Side-chain swaps in a nanobody against a bacterial DUF1330 protein

A methionine in a strand lay at the centre of the binding site on this bacterial DUF1330 domain-containing protein, with valines beside it and charged residues around the rim. Every structure described here was computed rather than measured, as was every verdict on whether a swap strengthened, weakened or preserved binding.

Target sequence: MKGYSRSWKKHNRIMYGTVEITKGWDTWYKLSEEMKPEMEAVGMKFLFKGCEMDEKKVHVIMEVESMEKAKEFSSNPEVNARRVEAGVVVESTVMVPLKD

Starting nanobody: DVQLVESGGGLVNPGGSLRLSCAASGRTISNYAVGWFRQAPGKEREFVVAILPKGITYDAVSLEGRFTISRDNAKNTVYLQINSLRPEDTAVYYCASQGPGGGFAITEPEMYDYWGQGTLVTVSS

Here is the predicted structure of the unmutated complex.
Amino acid sequence: MKGYSRSWKKHNRIMYGTVEITKGWDTWYKLSEEMKPEMEAVGMKFLFKGCEMDEKKVHVIMEVESMEKAKEFSSNPEVNARRVEAGVVVESTVMVPLKD
Amino acid sequence: DVQLVESGGGLVNPGGSLRLSCAASGRTISNYAVGWFRQAPGKEREFVVAILPKGITYDAVSLEGRFTISRDNAKNTVYLQINSLRPEDTAVYYCASQGPGGGFAITEPEMYDYWGQGTLVTVSS
Repeated sequence: MKGYSRSWKKHNRIMYGTVEITKGWDTWYKLSEEMKPEMEAVGMKFLFKGCEMDEKKVHVIMEVESMEKAKEFSSNPEVNARRVEAGVVVESTVMVPLKD
Repeated sequence: DVQLVESGGGLVNPGGSLRLSCAASGRTISNYAVGWFRQAPGKEREFVVAILPKGITYDAVSLEGRFTISRDNAKNTVYLQINSLRPEDTAVYYCASQGPGGGFAITEPEMYDYWGQGTLVTVSS
């Protein structure tokens, strides 16, 4: 029963994301580090984190192991409440897959 | 119950234009990412364009800007304007809505929670 598992299983995706923030880069960065264990538990890992010079928009590159788990994480109300508290404009979030 | 109902499909000549509507009920559509997809006979469902809660739009580069999404919040309706129609645009067009959390992988059909039944656009030759 080995021939099917490699061809149909999900593979890691590289995602590019942006989000608007209202409380600056340091506040967002602190949240991103605090959430790291939870994100890694669902297969989400930052490859790059940065923001625009006015500190109002964050740009990330992420590796994602499971799109289903990432979707569940990103739509979790408690996760989003923590993001809002840190100044994240959740509805401004855009995450798109990249071809590599 | 979230429902999305597409309308406005039909037979059009090449070079023509058409506007599709996606009327939503069961949620305030402006709070969610909404996308248009299409599926031509024998092909996979393909991303066309999306609009995000803050009004940012993202379209498929291969469609050369001929497809424009807009939203009328008072009518809880999303539109797809299709210009310069070509025979290869013949497809069933679907609108779809994501869940909460902004726009996540908006080009991926599996990331959308609610789908309409589709409306057929046929471009004659």

Residues are numbered sequentially along each chain, not by an antibody scheme. The nanobody's CDR3 made backbone hydrogen bonds to target Thr93 and Met95, while CDR2 lay against Glu91, Ser92 and Val94. Binder Lys54, Glu108 and Asp113 formed salt bridges with target Glu20, Arg13 and Lys71, respectively. This design served as the first lead.

Mutant 1. Grafting valine in place of Leu52 and isoleucine in place of Phe104 onto the current lead improved its predicted grip on the target. Val52 still met target Val94, while Ile104 kept Met95 and traded Ala70 and Lys71 for Ser74. Binder Lys54 gained a backbone hydrogen bond to Glu91, and Ile56 settled against Ser92 and Val94. The smaller side chains may have let CDR2 sit closer. Both swaps were carried forward.

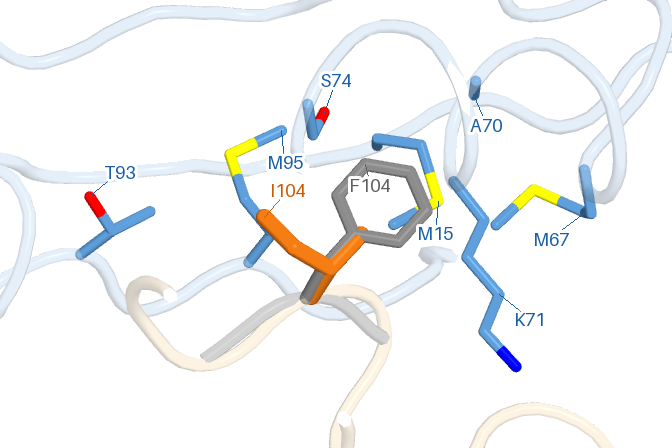
Isoleucine in place of Phe104 near target Lys71, Ser74 and Met95, with the old side chain gray, the new one orange and target residues blue. Dashes in these pictures mark polar contacts in a single prediction; the description keeps to bonds found in a majority of the models.

Mutant 2. With the current lead as the baseline, leucine in place of Gly103 and valine in place of Thr107 sharply lowered predicted affinity. No reliable complex emerged. Gly103 had hydrogen-bonded to the backbone of target Thr93 and Met95, where a bulky side chain might interfere, whereas Thr107 had only grazed Val96 and Pro97.

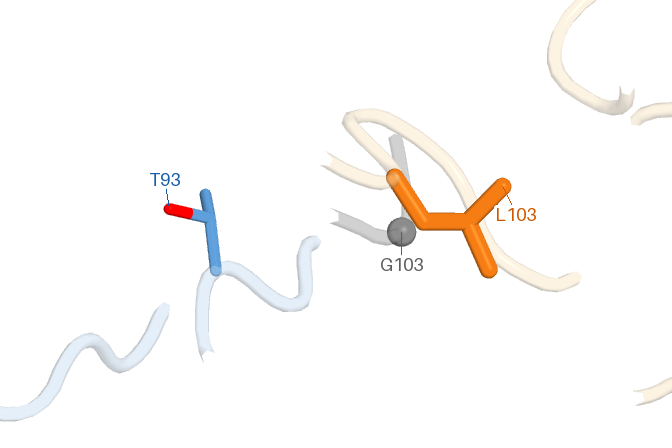
Leucine in place of Gly103, beside target Thr93.

Mutant 3. Valine in place of Lys54 and glycine in place of Glu108, when introduced into the current lead, shifted predicted binding very unfavorably. The nanobody could not be placed with confidence. The swaps removed the charges that had paired with target Glu20 and Arg13, a plausible cause, though their separate costs were unknown.

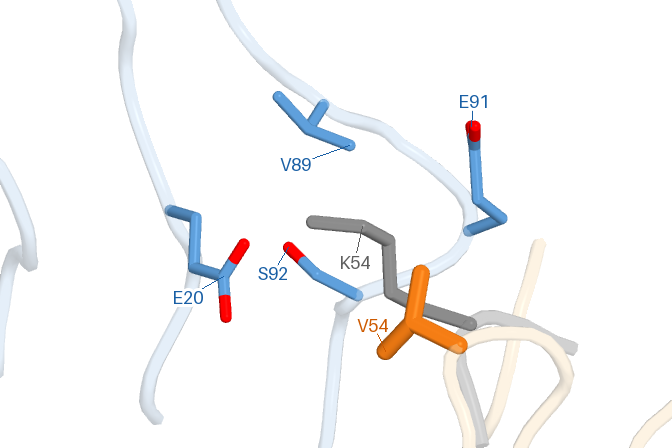
Valine in place of Lys54, with target Glu20, Val89, Glu91 and Ser92.

Mutant 4. Upon putting tyrosine in place of Gly101 and aspartate in place of Ala105, the complex was predicted to form far less readily. Its geometry was left uncertain. Gly101 had merely brushed target Val90, but Ala105 had bonded to the Met95 backbone, amid largely nonpolar side chains that would probably accommodate a carboxylate poorly.

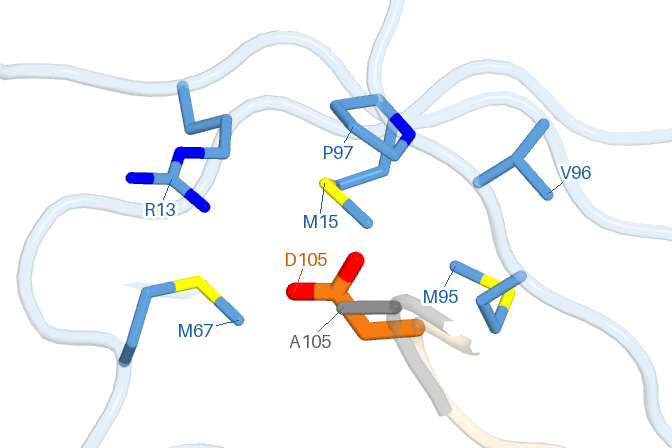
Aspartate in place of Ala105, near target Met15, Met67 and Met95.

Mutant 5. This mutant carried tryptophan in place of Ile56 and leucine in place of Glu108; predicted target binding diminished. Trp56 only skimmed target Lys57 and Val94, where isoleucine had fitted against Ser92 and Val94. Leu108 still touched Arg13 and Pro97 but could not form a salt bridge. Binder Glu110 took over that pairing, perhaps softening the loss, while Ile104 lost contact with Met95.

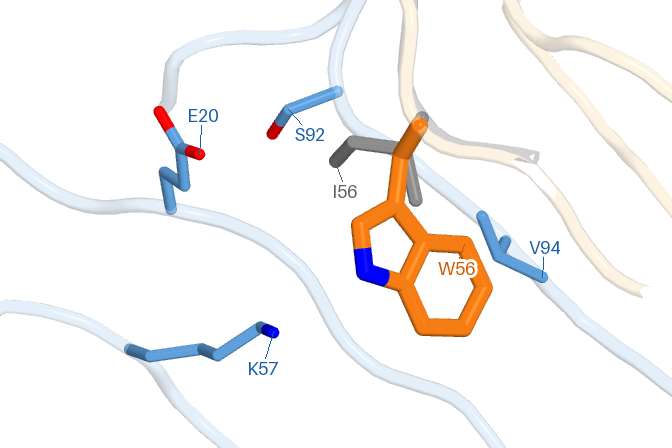
Tryptophan in place of Ile56, with target Lys57, Ser92 and Val94.

Mutant 6. Valine in place of Ile106 and proline in place of Thr107 produced much looser predicted binding than the current lead. No trustworthy arrangement was found. Ile106 had bonded to the backbone of target Met95 and rested on Val96. Valine offers less nonpolar surface, and a rigid proline next door could have distorted this stretch.

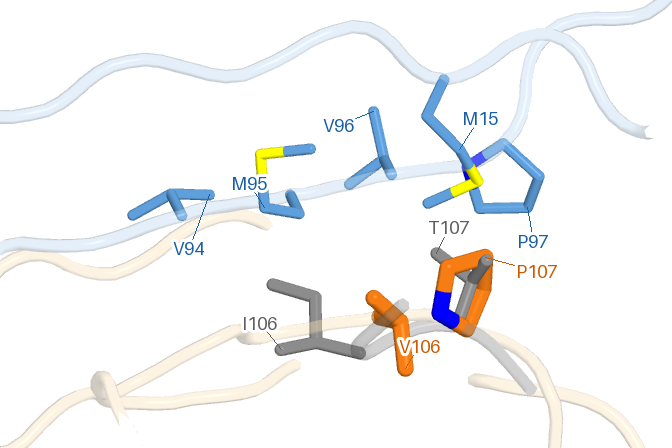
Valine in place of Ile106 and proline in place of Thr107, laid onto the earlier pose near target Met95, Val96 and Pro97.

Mutant 7. Grafting leucine in place of Val52 and valine in place of Ile104 onto the current lead loosened its predicted grip. Leu52 still reached target Val94, but the shorter Val104 kept only Met95, losing Ser74. Binder Lys54 let go of Glu91, and Ile56 of Ser92. This undid much of CDR2's gain in mutant 1, hinting that valine at 52 helped seat the loop.

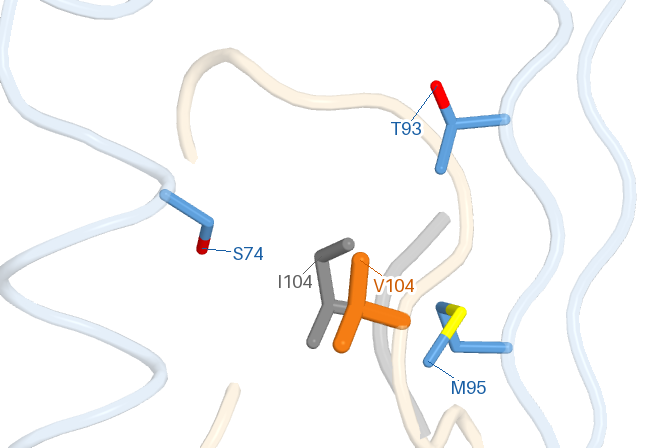
Valine in place of Ile104, with target Ser74, Thr93 and Met95.

Mutant 8. Against the current lead, methionine in place of Glu108 and arginine in place of Asp113 greatly lowered predicted affinity. The model gave no dependable complex. The acids that had paired with target Arg13 and Lys71 were both gone, and Arg113 would probably repel that lysine.

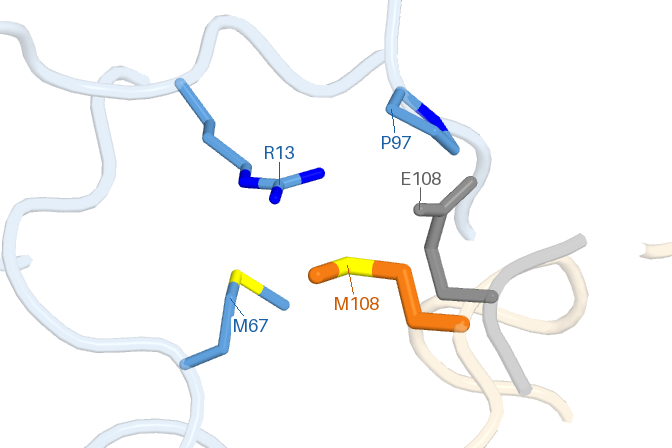
Methionine in place of Glu108, with target Arg13, Met67 and Pro97.

Mutant 9. Valine in place of Pro53 and asparagine in place of Gly103 shifted predicted binding unfavorably. Val53 kept contact with target Glu91. Asn103 retained glycine's backbone bonds and added hydrogen bonds to the Glu91 and Thr93 backbone, while binder Pro100 bonded to Ser75 and Glu110 paired with Arg13. However, Val52 left Val94 and Lys54 left Glu91, so the new polar contacts apparently failed to repay a poorer CDR2 fit.

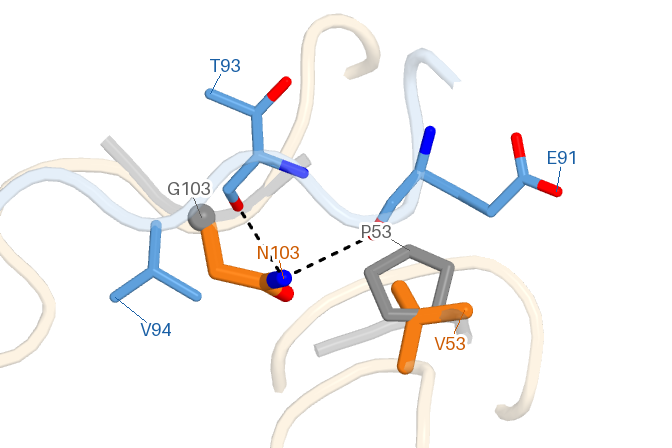
Asparagine in place of Gly103 and valine in place of Pro53, with target Glu91, Thr93 and Val94.

Mutant 10. With arginine in place of Ile56 and lysine in place of Tyr58, the complex was predicted to form about as readily as before. Neither new side chain held a lasting contact, so their predecessors' packing against target Ser92, Val94 and Val96 was lost. Binder Lys54 gave up Ser92 and its backbone bond to Glu91, but switched its salt bridge from Glu20 to Glu91, which may have compensated. The lead was unchanged.

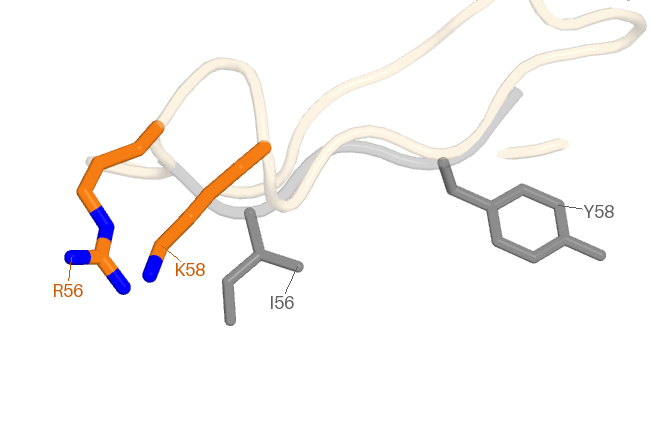
Arginine in place of Ile56 and lysine in place of Tyr58, with the old binder laid onto the new pose and no target residue near enough to draw.

Mutant 11. Here tyrosine stood in place of Gly102 and glycine in place of Asp113; predicted binding was greatly diminished. The nanobody's position became unclear. Gly102 had lightly touched target Val90 and Thr93, so an aromatic ring may have crowded the loop, and the salt bridge partner of Lys71 was also removed.

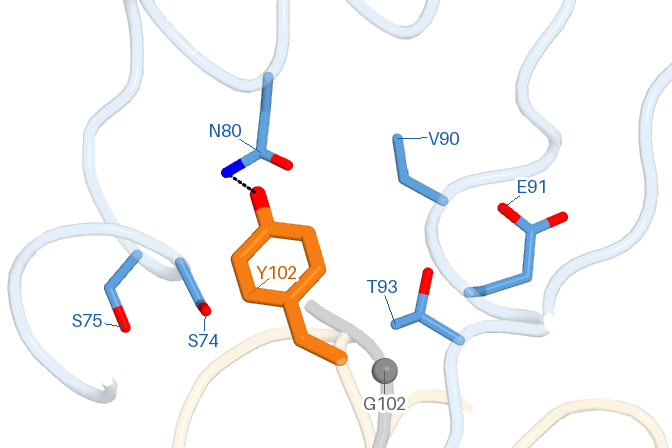
Tyrosine in place of Gly102, near target Ser75, Val90 and Thr93.

Mutant 12. Tyrosine in place of Gly102 with arginine in place of Gly103 produced far looser predicted binding than the current lead. Again no convincing complex appeared, even with Asp113 intact. Adjacent large side chains probably hindered the close backbone approach to target Thr93 and Met95.

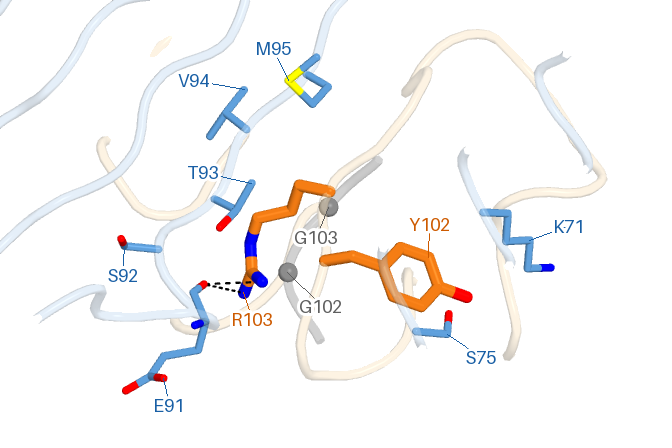
Arginine in place of Gly103 and tyrosine in place of Gly102, near target Glu91, Thr93 and Met95.

Mutant 13. Grafting arginine in place of Pro53 and aspartate in place of Gly102 onto the current lead greatly improved its predicted grip. Arg53 lay against target Glu91, as proline had, and Asp102 only brushed Thr93. Binder Lys54 added packing against Glu20 and Thr107 against Val96, while Gly103 lost its bond to Thr93. Arginine may have suited the acidic surroundings, but it formed no salt bridge, and these contacts did not explain so large a gain. Both swaps joined the lead.

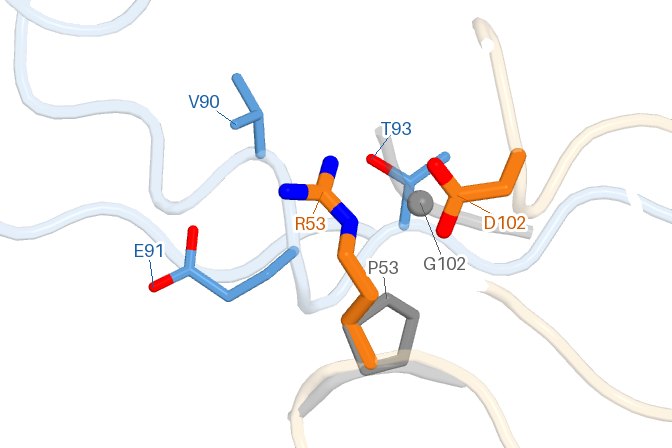
Arginine in place of Pro53 and aspartate in place of Gly102, with target Val90, Glu91 and Thr93.

Mutant 14. Relative to the new lead, proline in place of Arg53 and isoleucine in place of Lys54 lowered predicted affinity steeply. No credible binding mode remained. Earlier leads had docked with Pro53, so suspicion fell mainly on losing Lys54, which had paired with target Glu20 and also engaged Val89, Glu91 and Ser92.

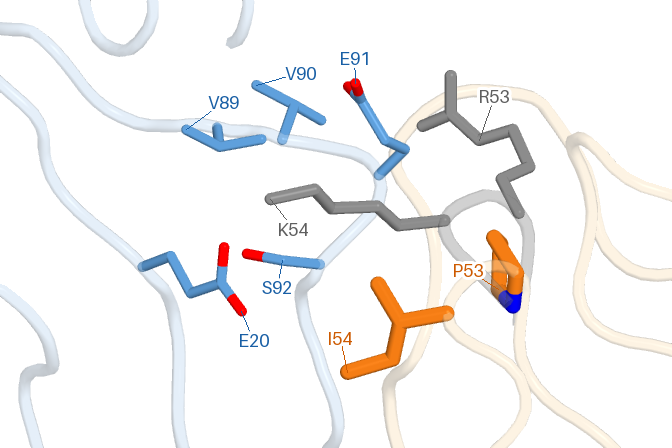
Isoleucine in place of Lys54 and proline in place of Arg53, near target Glu20, Glu91 and Ser92.

Mutant 15. Asparagine in place of Lys54 and valine in place of Thr107 shifted predicted binding strongly for the worse. The nanobody moved, leaving Asn54 in faint contact with target Lys57 and Val107 against Pro97 rather than Val96. Binder Tyr32 and Gln98 picked up Glu91 and Arg53 slid to Ser92, but Gly103 lost its bond to Met95. A short, neutral amide apparently could not replace the lysine anchor, though Val107 may have contributed.

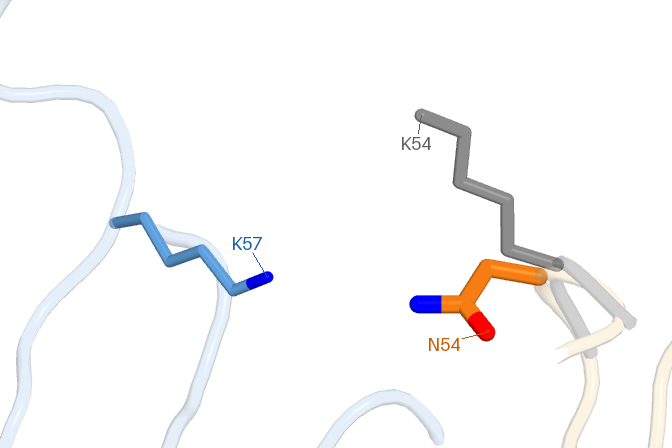
Asparagine in place of Lys54 near target Lys57, with the old binder laid onto the new pose.

Mutant 16. Upon putting isoleucine in place of Gly103 and tyrosine in place of Ala105, the complex was predicted to form much less readily. Ile103 touched target Ser74, Thr93 and Met95, and Tyr105 reached Met15, Met67 and Met95, but both positions lost their backbone bonds. The binder shifted, Ile104 took over the backbone pairing, and Lys54 lost Val89, its packing against Glu20 and its bond to Glu91. The added bulk seemed to push CDR3 out of register.

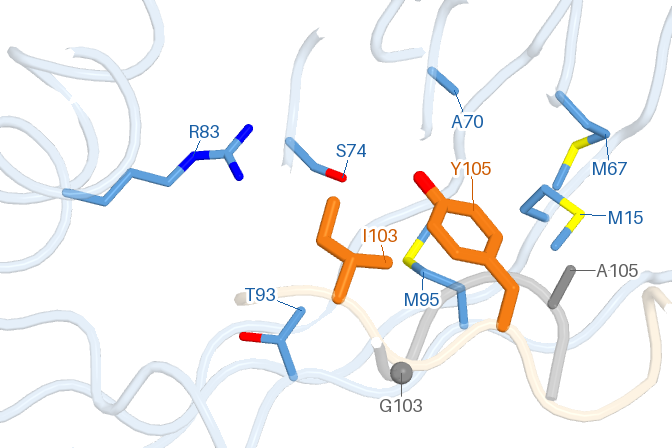
Tyrosine in place of Ala105 and isoleucine in place of Gly103, near target Met15, Met67, Ser74 and Met95.

The best design overall was mutant 13, carrying Val52, Arg53, Asp102 and Ile104. Its interface was confidently modelled, and its predicted binding was far better than that of the starting nanobody.

Final sequence: DVQLVESGGGLVNPGGSLRLSCAASGRTISNYAVGWFRQAPGKEREFVVAIVRKGITYDAVSLEGRFTISRDNAKNTVYLQINSLRPEDTAVYYCASQGPGDGIAITEPEMYDYWGQGTLVTVSS

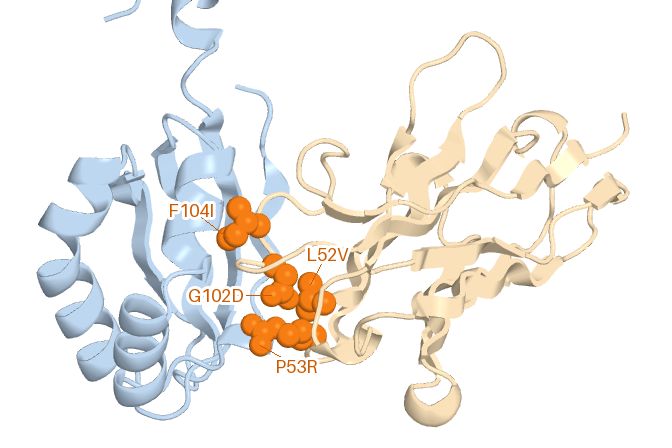
The whole final complex, with the target pale blue, the binder pale orange and side chains that differ from the start as orange spheres.

Because swaps always came in pairs, preferences at single positions remained inferences. The predictions favored a CDR3 whose backbone paired with target Met95 through Gly103, Ala105 and Ile106, with small residues at 103 and 105 and isoleucine at 104 reaching Lys71, Ser74 and Met95. They favored compact valine at 52 against Val94, and Arg53 together with Asp102. At the rim they favored complementary charges: Lys54 near Glu20 and Glu91, Glu108 facing Arg13, and Asp113 facing Lys71. Positions 56 and 58 tolerated a joint change to basic residues. The swaps to avoid, by these predictions, were those removing the rim charges, replacing Thr107 with valine or proline, putting tyrosine at 101 or 102, or adding bulk or charge at 103 and 105.